# Side-chain swaps in a minibinder against a Pseudomonadales diguanylate cyclase

The binder covers a largely hydrophobic stretch of β-strands on a diguanylate cyclase from Pseudomonadales, together with the helices and loops that border it. All structures and binding changes described here come from computational prediction, not from laboratory measurement.

Target sequence: MLKGKLAARLCYIDIDSFKPFNDIYGYGKGDEILLGLAQILKSICDPDCDFVGHIGGDDFMLVLRSDDWHERLDKLNVQFQQLCRRLYRSEHLTANGFEAPDRDGNWRTHPLLNLSIGVLDLTSEEAPGVTAELLAEYASNNKHLAKKRQGFSVEISPLQGADSHRGHGIRVSHPHLV

Starting binder, 68 residues: NSSSEEEEQEEADAELFTKIGKAFLKLAKELGWSEEQLRKEIKKFIKIARKNFSDAATKKIAKAIEKQ

Structure prediction before any mutation:
């Protein structure tokens, strides 16, 4: 059906609040989160055409080819939240957060874990004008922009910003419990 | 019209796929991954290429990525 034209969503995924989580829950629980996330990513992907790569630490790269990629990212969020809820202490679930020092050493309440996802929507028609370096920069930059939002967030951009046919520039934000 | 258009489309698709793989490697290398882990991830990426491209295109993809 779609043979002969590659459409791909290059996704860069990061876990918000992961360092504070590790500080309070320990790196063993942190590793359980990473393993679980990797398993969820594989489960929401088509093993024949999608790719999941571990970039390092709590960063992952996802390449989604299917048209239902929005739905797959929604499933990712739901399953990630279910994974995390199985690991939280009951008082942290009730408070919807946990106390931990921030990077300056000041104790504060941190939100429960969330994903920040930068998405670059690509087609093979753009390939001649694109380098691997540019793709890496866009993926990292889109993840950075998504990370500035609170809660689960996805930042989507087209490569060129031309007229969109299929939802270029879609904003996705899911409020965390407030 | 001909298989020429299909070959051009596959070549364009393979080019983009290669650039995505190289972008992944660039990001992973910047985070200090070992050659063993990088090789393992490359094999996963090429396995997907094998399912989606002709043997000739897959060989080109593999050569271009492994050269990096």
């Amino acid at each position: 059906m779609l043979k002969g034209k590659l459409a791909a969503r290059l996704c860069y995924i990061d876990i918000d609040s992961f360092k504070p989580f590790n500080d309070i829950y320990g790196y063993g629980k942190g590793d359980e989160i990473l393993l679980g996330l990797a398993q969820i990513l594989k489960s929401i992907c088509d093993p024949d055409c999608d790719f999941v790569g571990h970039i390092g630490g709590d960063d992952f790269m996802l390449v989604l080819r299917s048209d239902d990629w929005h739905e797959r990212l929604d499933k990712l969020n739901v399953q990630f939240q279910q994974l995390c809820r199985r690991l939280y202490r009951s008082e942290h679930l009730t408070a919807n957060g946990f106390e931990a020092p921030d990077r300056d050493g000041n104790w504060r309440t941190h939100p429960l874990l969330n994903l920040s996802i930068g998405v670059l929507d690509l087609t093979s028609e753009e390939a001649p004008g694109v380098t691997a370096e540019l793709l890496a920069e866009y993926a990292s930059n889109n993840k950075h922009l998504a990370k500035k939002r609170q809660g689960f967030s996805v930042e989507i951009s087209p490569l060129q910003g031309a007229d969109s046919h299929r939802g270029h520039g879609i904003r996705v934000s899911h409020p965390h419990l407030v | 019209n001909s298989s020429s258009e299909e070959e051009e489309q596959e070549e364009a698709d393979a080019e983009l796929f290669t650039k995505i793989g190289k972008a992944f490697l660039k990001l992973a290398k910047e985070l200090g991954w070992s050659e063993e882990q990088l090789r393992k991830e490359i094999k996963k990426f090429i396995k997907i290429a094998r399912k989606n491209f002709s043997d000739a295109a897959t060989k080109k993809i593999a050569k271009a990525i492994e050269k990096q």

The binder's first helix runs from target G4–L6, across target L122, V63 and M61, to target I55 and A136. Its second helix lies over target D48–V52. Swaps always refer to binder residues, and each mutant is compared with the template, the best design up to that point.

## 1. E15I/A28K

With E15I/A28K, the binder is predicted to hold the target much less firmly. In the template's first helix, E15 rests against target A127 and A28 grazes target I55. The mutant has no reliable placement on the target, so the loss cannot be traced to either swap.

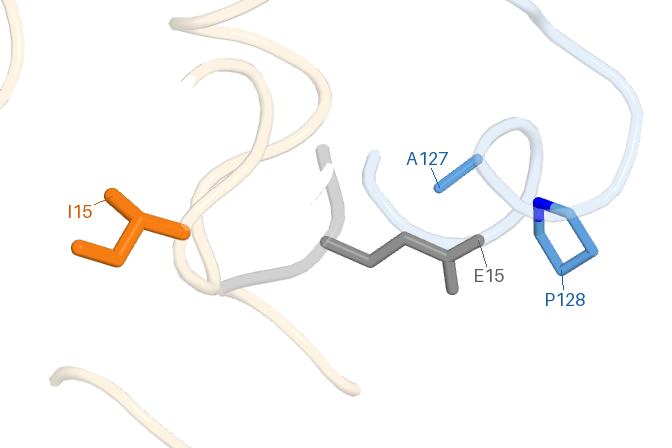
E15I on the template's pose near target A127 and P128, with the old side chain gray, the new one orange and target residues blue. Here and below, any dashes link polar atoms that lie close in one sampled model; a bond that most other predictions lack is treated as absent in the text.

## 2. E15R

For E15R, the prediction is that binding goes down. Arginine reverses the charge next to target A127, and the model cannot dock the mutant with confidence. The glutamate's modest contact with an alanine does little to explain this.

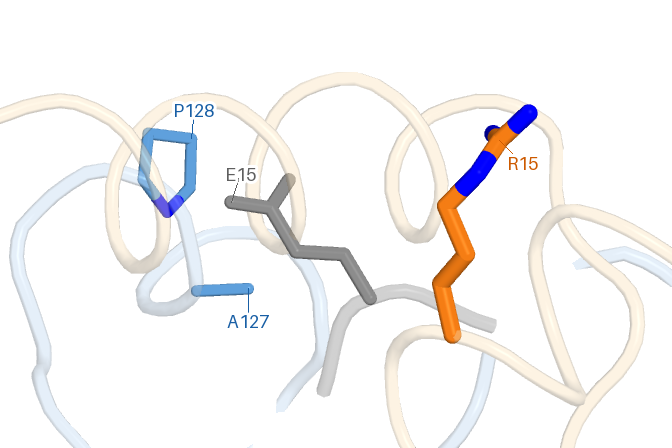
E15R on the template's pose, with target A127 and P128.

## 3. R39K

R39K is expected to weaken affinity for the target. R39, in the second helix, has no persistent target contact, and lysine keeps its charge. The mutant's pose is nevertheless uncertain, and the contacts offer no reason why.

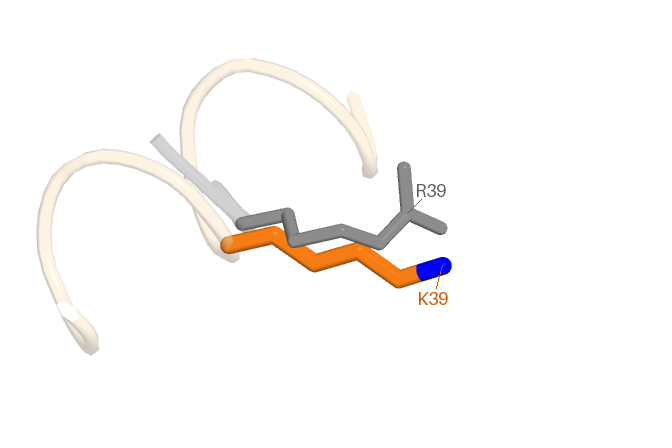
R39K, with no target residue near enough to be drawn.

## 4. K19Q/W33M

What K19Q/W33M produces is tighter predicted binding. K19 hydrogen-bonds to the backbone of target A127 and V130, whereas Q19 lies against target V130 and T131 and bonds to the backbone of A132. In the loop after the first helix, W33 spans target H54–G56 and bonds to the I55 backbone; M33 keeps only the packing on I55.

Elsewhere, binder K26 gains target A136, binder E15 and L16 leave target A127, and binder A23 leaves target L135. The first helix may be settling differently, though neither swap can be credited alone. This mutant becomes the template.

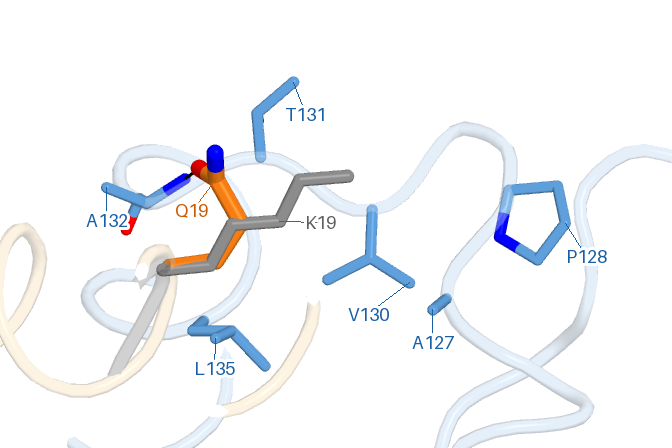
K19Q with target A127, P128, V130, T131, A132 and L135.

## 5. A12I/L27I/F45N

Once A12I/L27I/F45N is introduced, the design is modelled as a far weaker binder, without a dependable pose. In the template, A12 brushes target S124 and A127, L27 packs against target Y12, I55 and A136, and F45 meets target F51. Asparagine removes that aromatic pairing and isoleucine adds bulk at position 12, but the individual effects are unresolved.

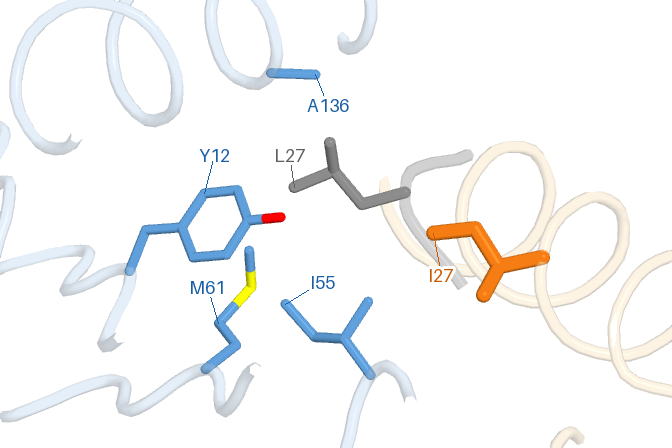
L27I on the template's pose, with target Y12, I55, M61 and A136.

## 6. E6Q/E15P/K22T

The E6Q/E15P/K22T mutation severely compromises predicted affinity. Binder E6 and E15 make no lasting target contact in this template, and K22 only skims target A132. No trustworthy complex emerges. Proline lacks the backbone NH that a helix needs and threonine is a poor helix former, so disruption of the first helix is a plausible cause.

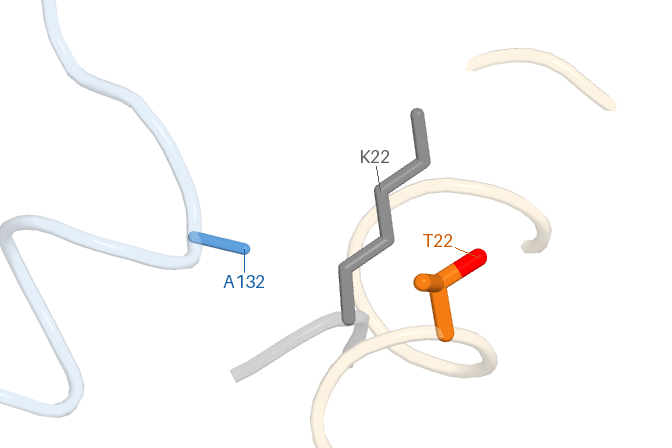
K22T on the template's pose, with target A132.

## 7. L27I

With L27I, the binder is computed to hold the target more firmly. Both side chains pack against target Y12 and A136, but isoleucine trades target I55 for M61. Size and hydrophobicity are unchanged, suggesting that branching nearer the backbone fits this patch better. The loss in mutant 5 therefore probably involves its other swaps. L27I is carried forward.

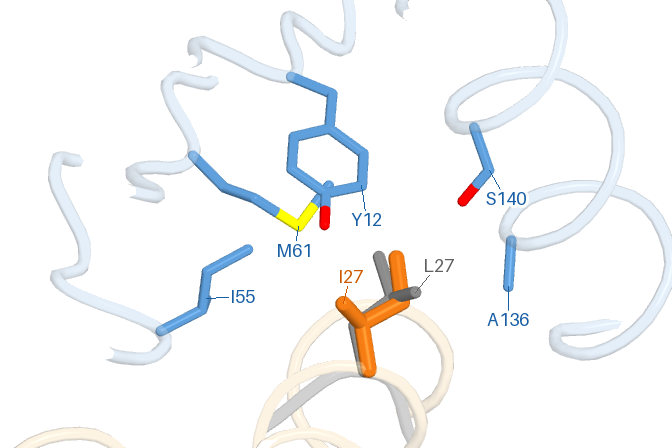
L27I with target Y12, I55, M61, A136 and S140.

## 8. F17Y/A62Q

The call for F17Y/A62Q is that predicted binding is up. Y17, like F17, only grazes target L6, and position 62 in the third helix stays clear of the target. Binder I48 gains a contact with target F51, which may reflect a small adjustment of the helices, but the swapped residues' own contacts do not explain the gain. Both swaps join the template.

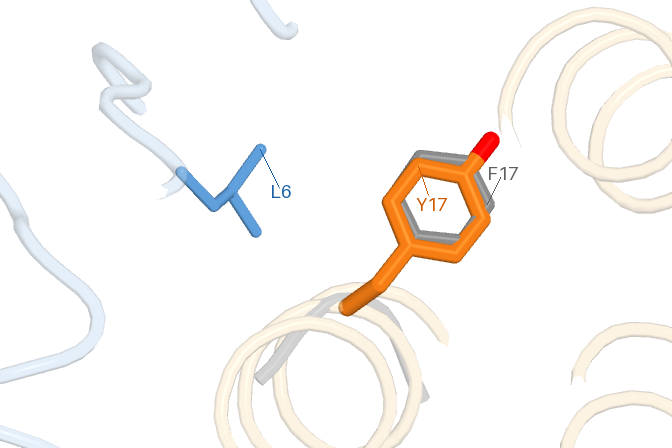
F17Y with target L6.

## 9. K26I

K26I leaves predicted affinity about as it is. K26 lies against target E133 and A136, and isoleucine keeps these contacts while adding A132. A positive charge beside target E133 thus seems dispensable, and the extra contact brings no evident benefit. The template retains K26.

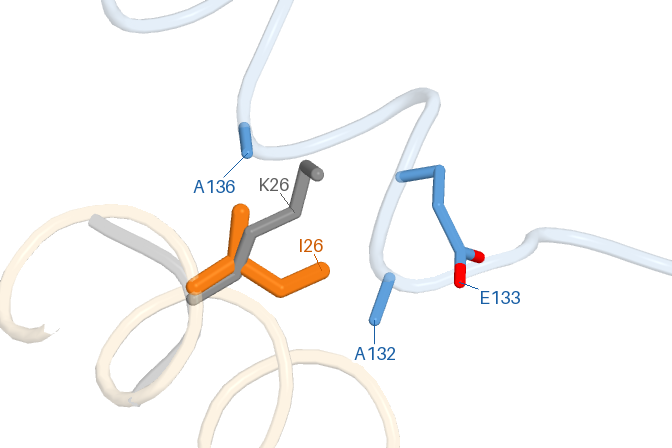
K26I with target A132, E133 and A136.

## 10. A12I/K51S

What A12I/K51S yields in the model is much weaker binding, with no well-defined pose. Binder K51, in the second helix, forms a salt bridge with target D48 that a short, neutral serine cannot reproduce. However, A12I again enlarges a residue close to target S124 and A127, so the lost bridge may not be the cause.

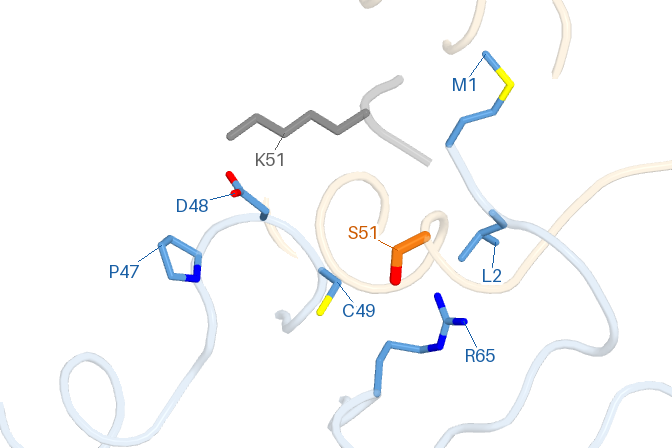
K51S on the template's pose, with nearby target residues including P47, D48, C49 and R65.

## 11. Q9R/A12Q/E41F

Once Q9R/A12Q/E41F is in place, the design is expected to bind far more weakly. R9 still lies against target G4 and K5 but lacks the hydrogen bond from Q9 to target S124. Q12 touches the target as lightly as alanine does. F41 packs against target F51, where E41 only skirts F51–H54. The missing bond, or a new positive charge near target K5, may outweigh that added packing.

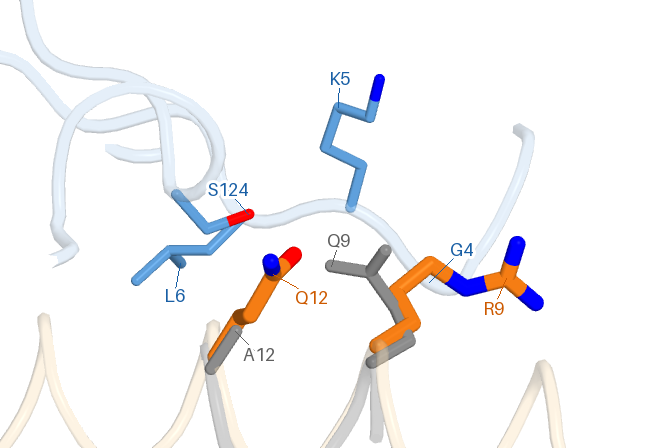
Q9R and A12Q with target G4, K5, L6 and S124.

## 12. Q19E

The Q19E mutation sharply reduces modelled affinity and leaves the pose in doubt. Q19 packs against target T131 and hydrogen-bonds to the A132 backbone. Glutamate has nearly the same shape but is negative and cannot donate a hydrogen bond. Lysine and glutamine can both donate, and both bond to target backbone here, which suggests that this site prefers a donor to an acid.

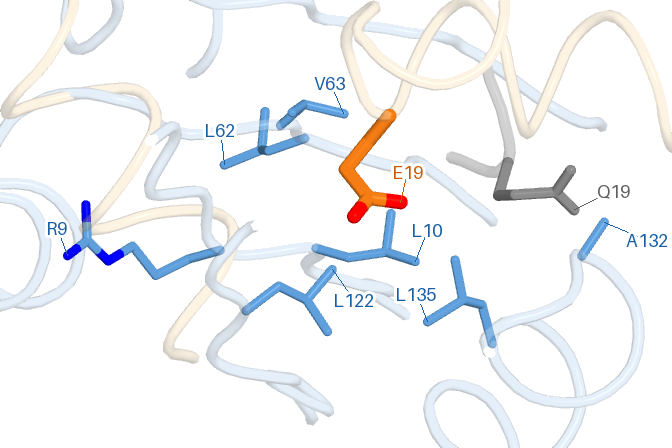
Q19E on the template's pose, with nearby target residues including V63, L122, A132 and L135.

## 13. K26Y/L31E/F45Y

With K26Y/L31E/F45Y, the binder is predicted to grip the target more firmly. Y26 covers target E133 and A136 as lysine does, and Y45 preserves the contact with target F51. L31 packs against target I55 and D59; E31 keeps I55 but brings a like charge close to D59.

The tyrosines may offer useful ring surface with a hydroxyl suited to the interface edge, enough to offset any repulsion, but the contacts single out no swap. All three are carried forward.

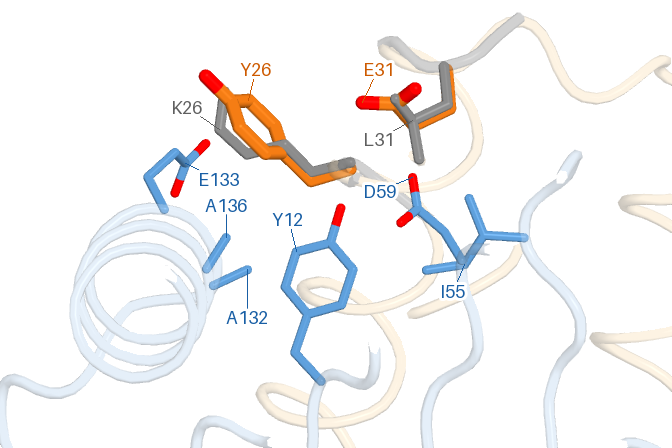
L31E and K26Y with target Y12, I55, D59, A132, E133 and A136.

## 14. I48V/D55K

For I48V/D55K, the model has binding far down. Binder I48 packs against target C49 and F51, while the shorter valine reaches only C49. Position 55, in the binder's third helix, stays off the target with either charge. Lost packing on target F51 is the visible candidate, although an indirect effect of the charge reversal remains possible.

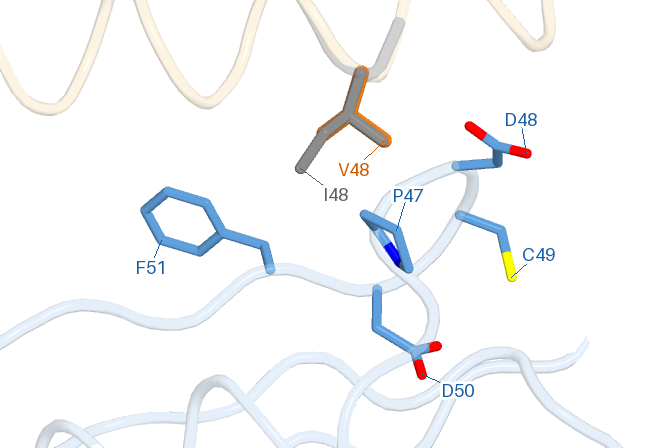
I48V with target P47, D48, C49, D50 and F51.

## 15. L16W/E31D

L16W/E31D greatly weakens computed affinity, and the binder adopts a different pose. L16 sits against target L6 and L122–S124. W16 instead lies among target Y12, I55, M61, Y138, A139 and K143 and bonds to the A139 backbone. D31 leaves target I55 and D59 for a salt bridge with target R65. Tryptophan may be too large for the leucine's site, and the new contacts belong to a less favorable arrangement.

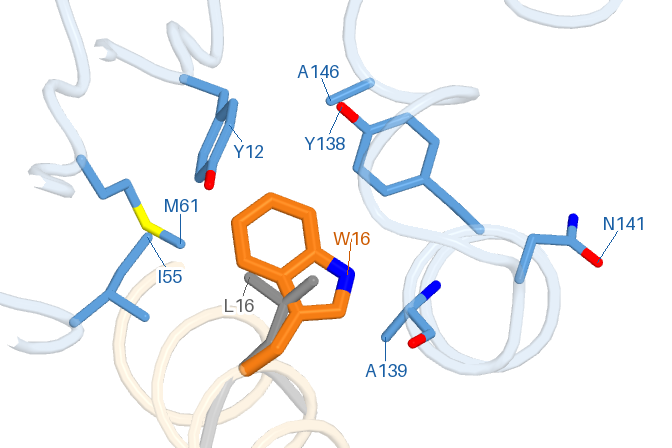
L16W with the template laid onto the mutant's pose, near target residues including Y12, I55, M61, Y138 and A139.

## 16. L16I/I48M

What L16I/I48M gives is weaker predicted binding. I16 keeps target L6 and S124 but exchanges L122 and T123 for A127 and V130. M48 keeps target C49 but exchanges F51 for D48. Binder K51 gains a hydrogen bond to the backbone of target P47. Each swapped residue gives up a large hydrophobic partner, and either loss could account for the decline.

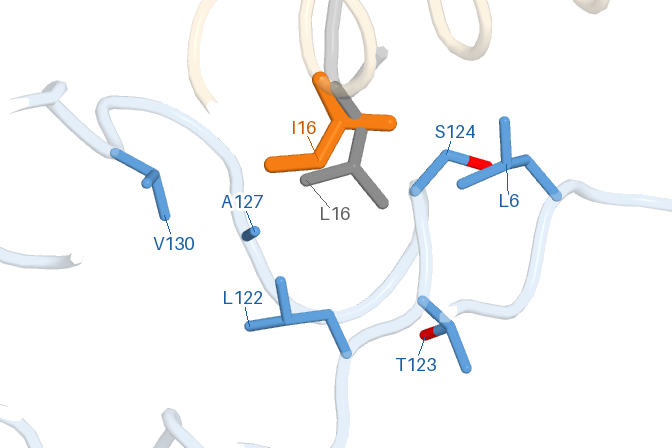
L16I with target L6, L122, T123, S124, A127 and V130.

## 17. A12I/Y26I/I48V

Once A12I/Y26I/I48V is introduced, the design becomes a much weaker binder in the model. I12 presses against target S124, which alanine only brushes. I26 adds target A132 to the tyrosine's E133 and A136, and V48 again loses target F51. Every mutant carrying A12I or I48V is predicted to fare badly, which casts suspicion on both, though neither is tested alone.

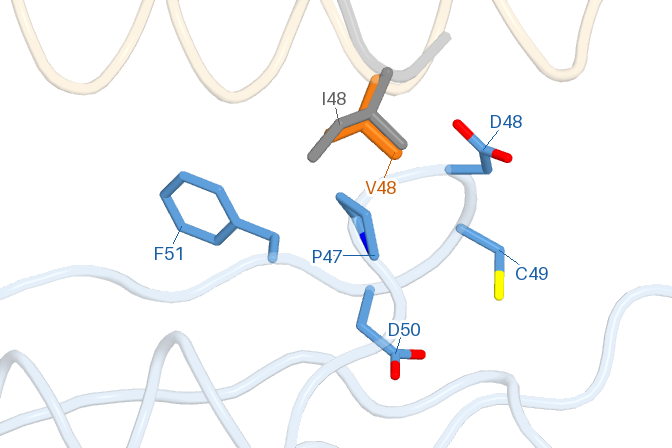
I48V with target P47, D48, C49, D50 and F51.

## 18. I20V/A28S

The I20V/A28S mutation heavily compromises expected affinity, and the pose shifts. I20 packs against target V63 and L122, whereas V20 meets target L135 and A139. S28 loses alanine's light touch on target I55. Further along the helix, binder Q9 loses target K5 and its bond to S124, and binder D13 loses its bond to the target L6 backbone. Valine may be too short to hold the helix in place, although serine could also contribute.

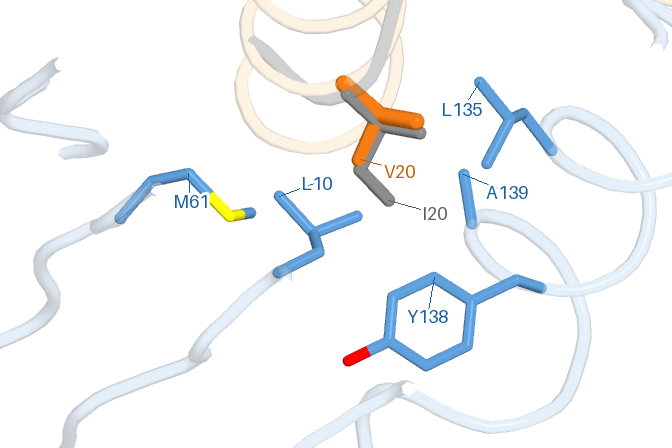
I20V with the template laid onto the mutant's pose, near target L10, M61, L135, Y138 and A139.

## The final design and what the target favors

The best design is mutant 13, which carries F17Y/K19Q/K26Y/L27I/L31E/W33M/F45Y/A62Q relative to the start. It is predicted to bind far better than the starting binder, with a confidently modelled interface.

Final sequence: NSSSEEEEQEEADAELYTQIGKAFLYIAKEEGMSEEQLRKEIKKYIKIARKNFSDAATKKIQKAIEKQ

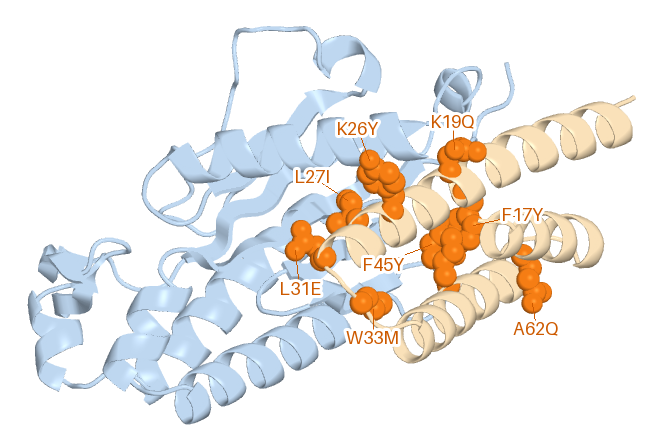
The final complex, with the target pale blue, the binder pale orange and side chains that differ from the start as orange spheres.

The predictions favor a closely fitted hydrophobic face on the first helix: L16 against target L6 and L122, I20 against target V63 and L122, and I27 against target Y12, I55, M61 and A136. Only the preference at position 27 is shown by a single swap. Binder A23 and F24, never varied, complete this face. On the second helix, I48 and an aromatic residue at position 45 cover target F51.

Polar contacts surround this core. Binder Q9 and D13 bond to target S124, K44 to the target V52 backbone, K51 to target D48, and N52 to target D48 and R65. Position 19 appears to need a hydrogen-bond donor such as glutamine. Position 26 is more tolerant, accommodating lysine, isoleucine or tyrosine.

The predictions argue against an acid at binder position 19, arginine at 15 and, for no visible reason, lysine at 39. Mutants with several swaps also caution against proline in the first helix, bulk at 12, tryptophan or isoleucine at 16, valine at 20, and replacements at 48 that lose contact with target F51.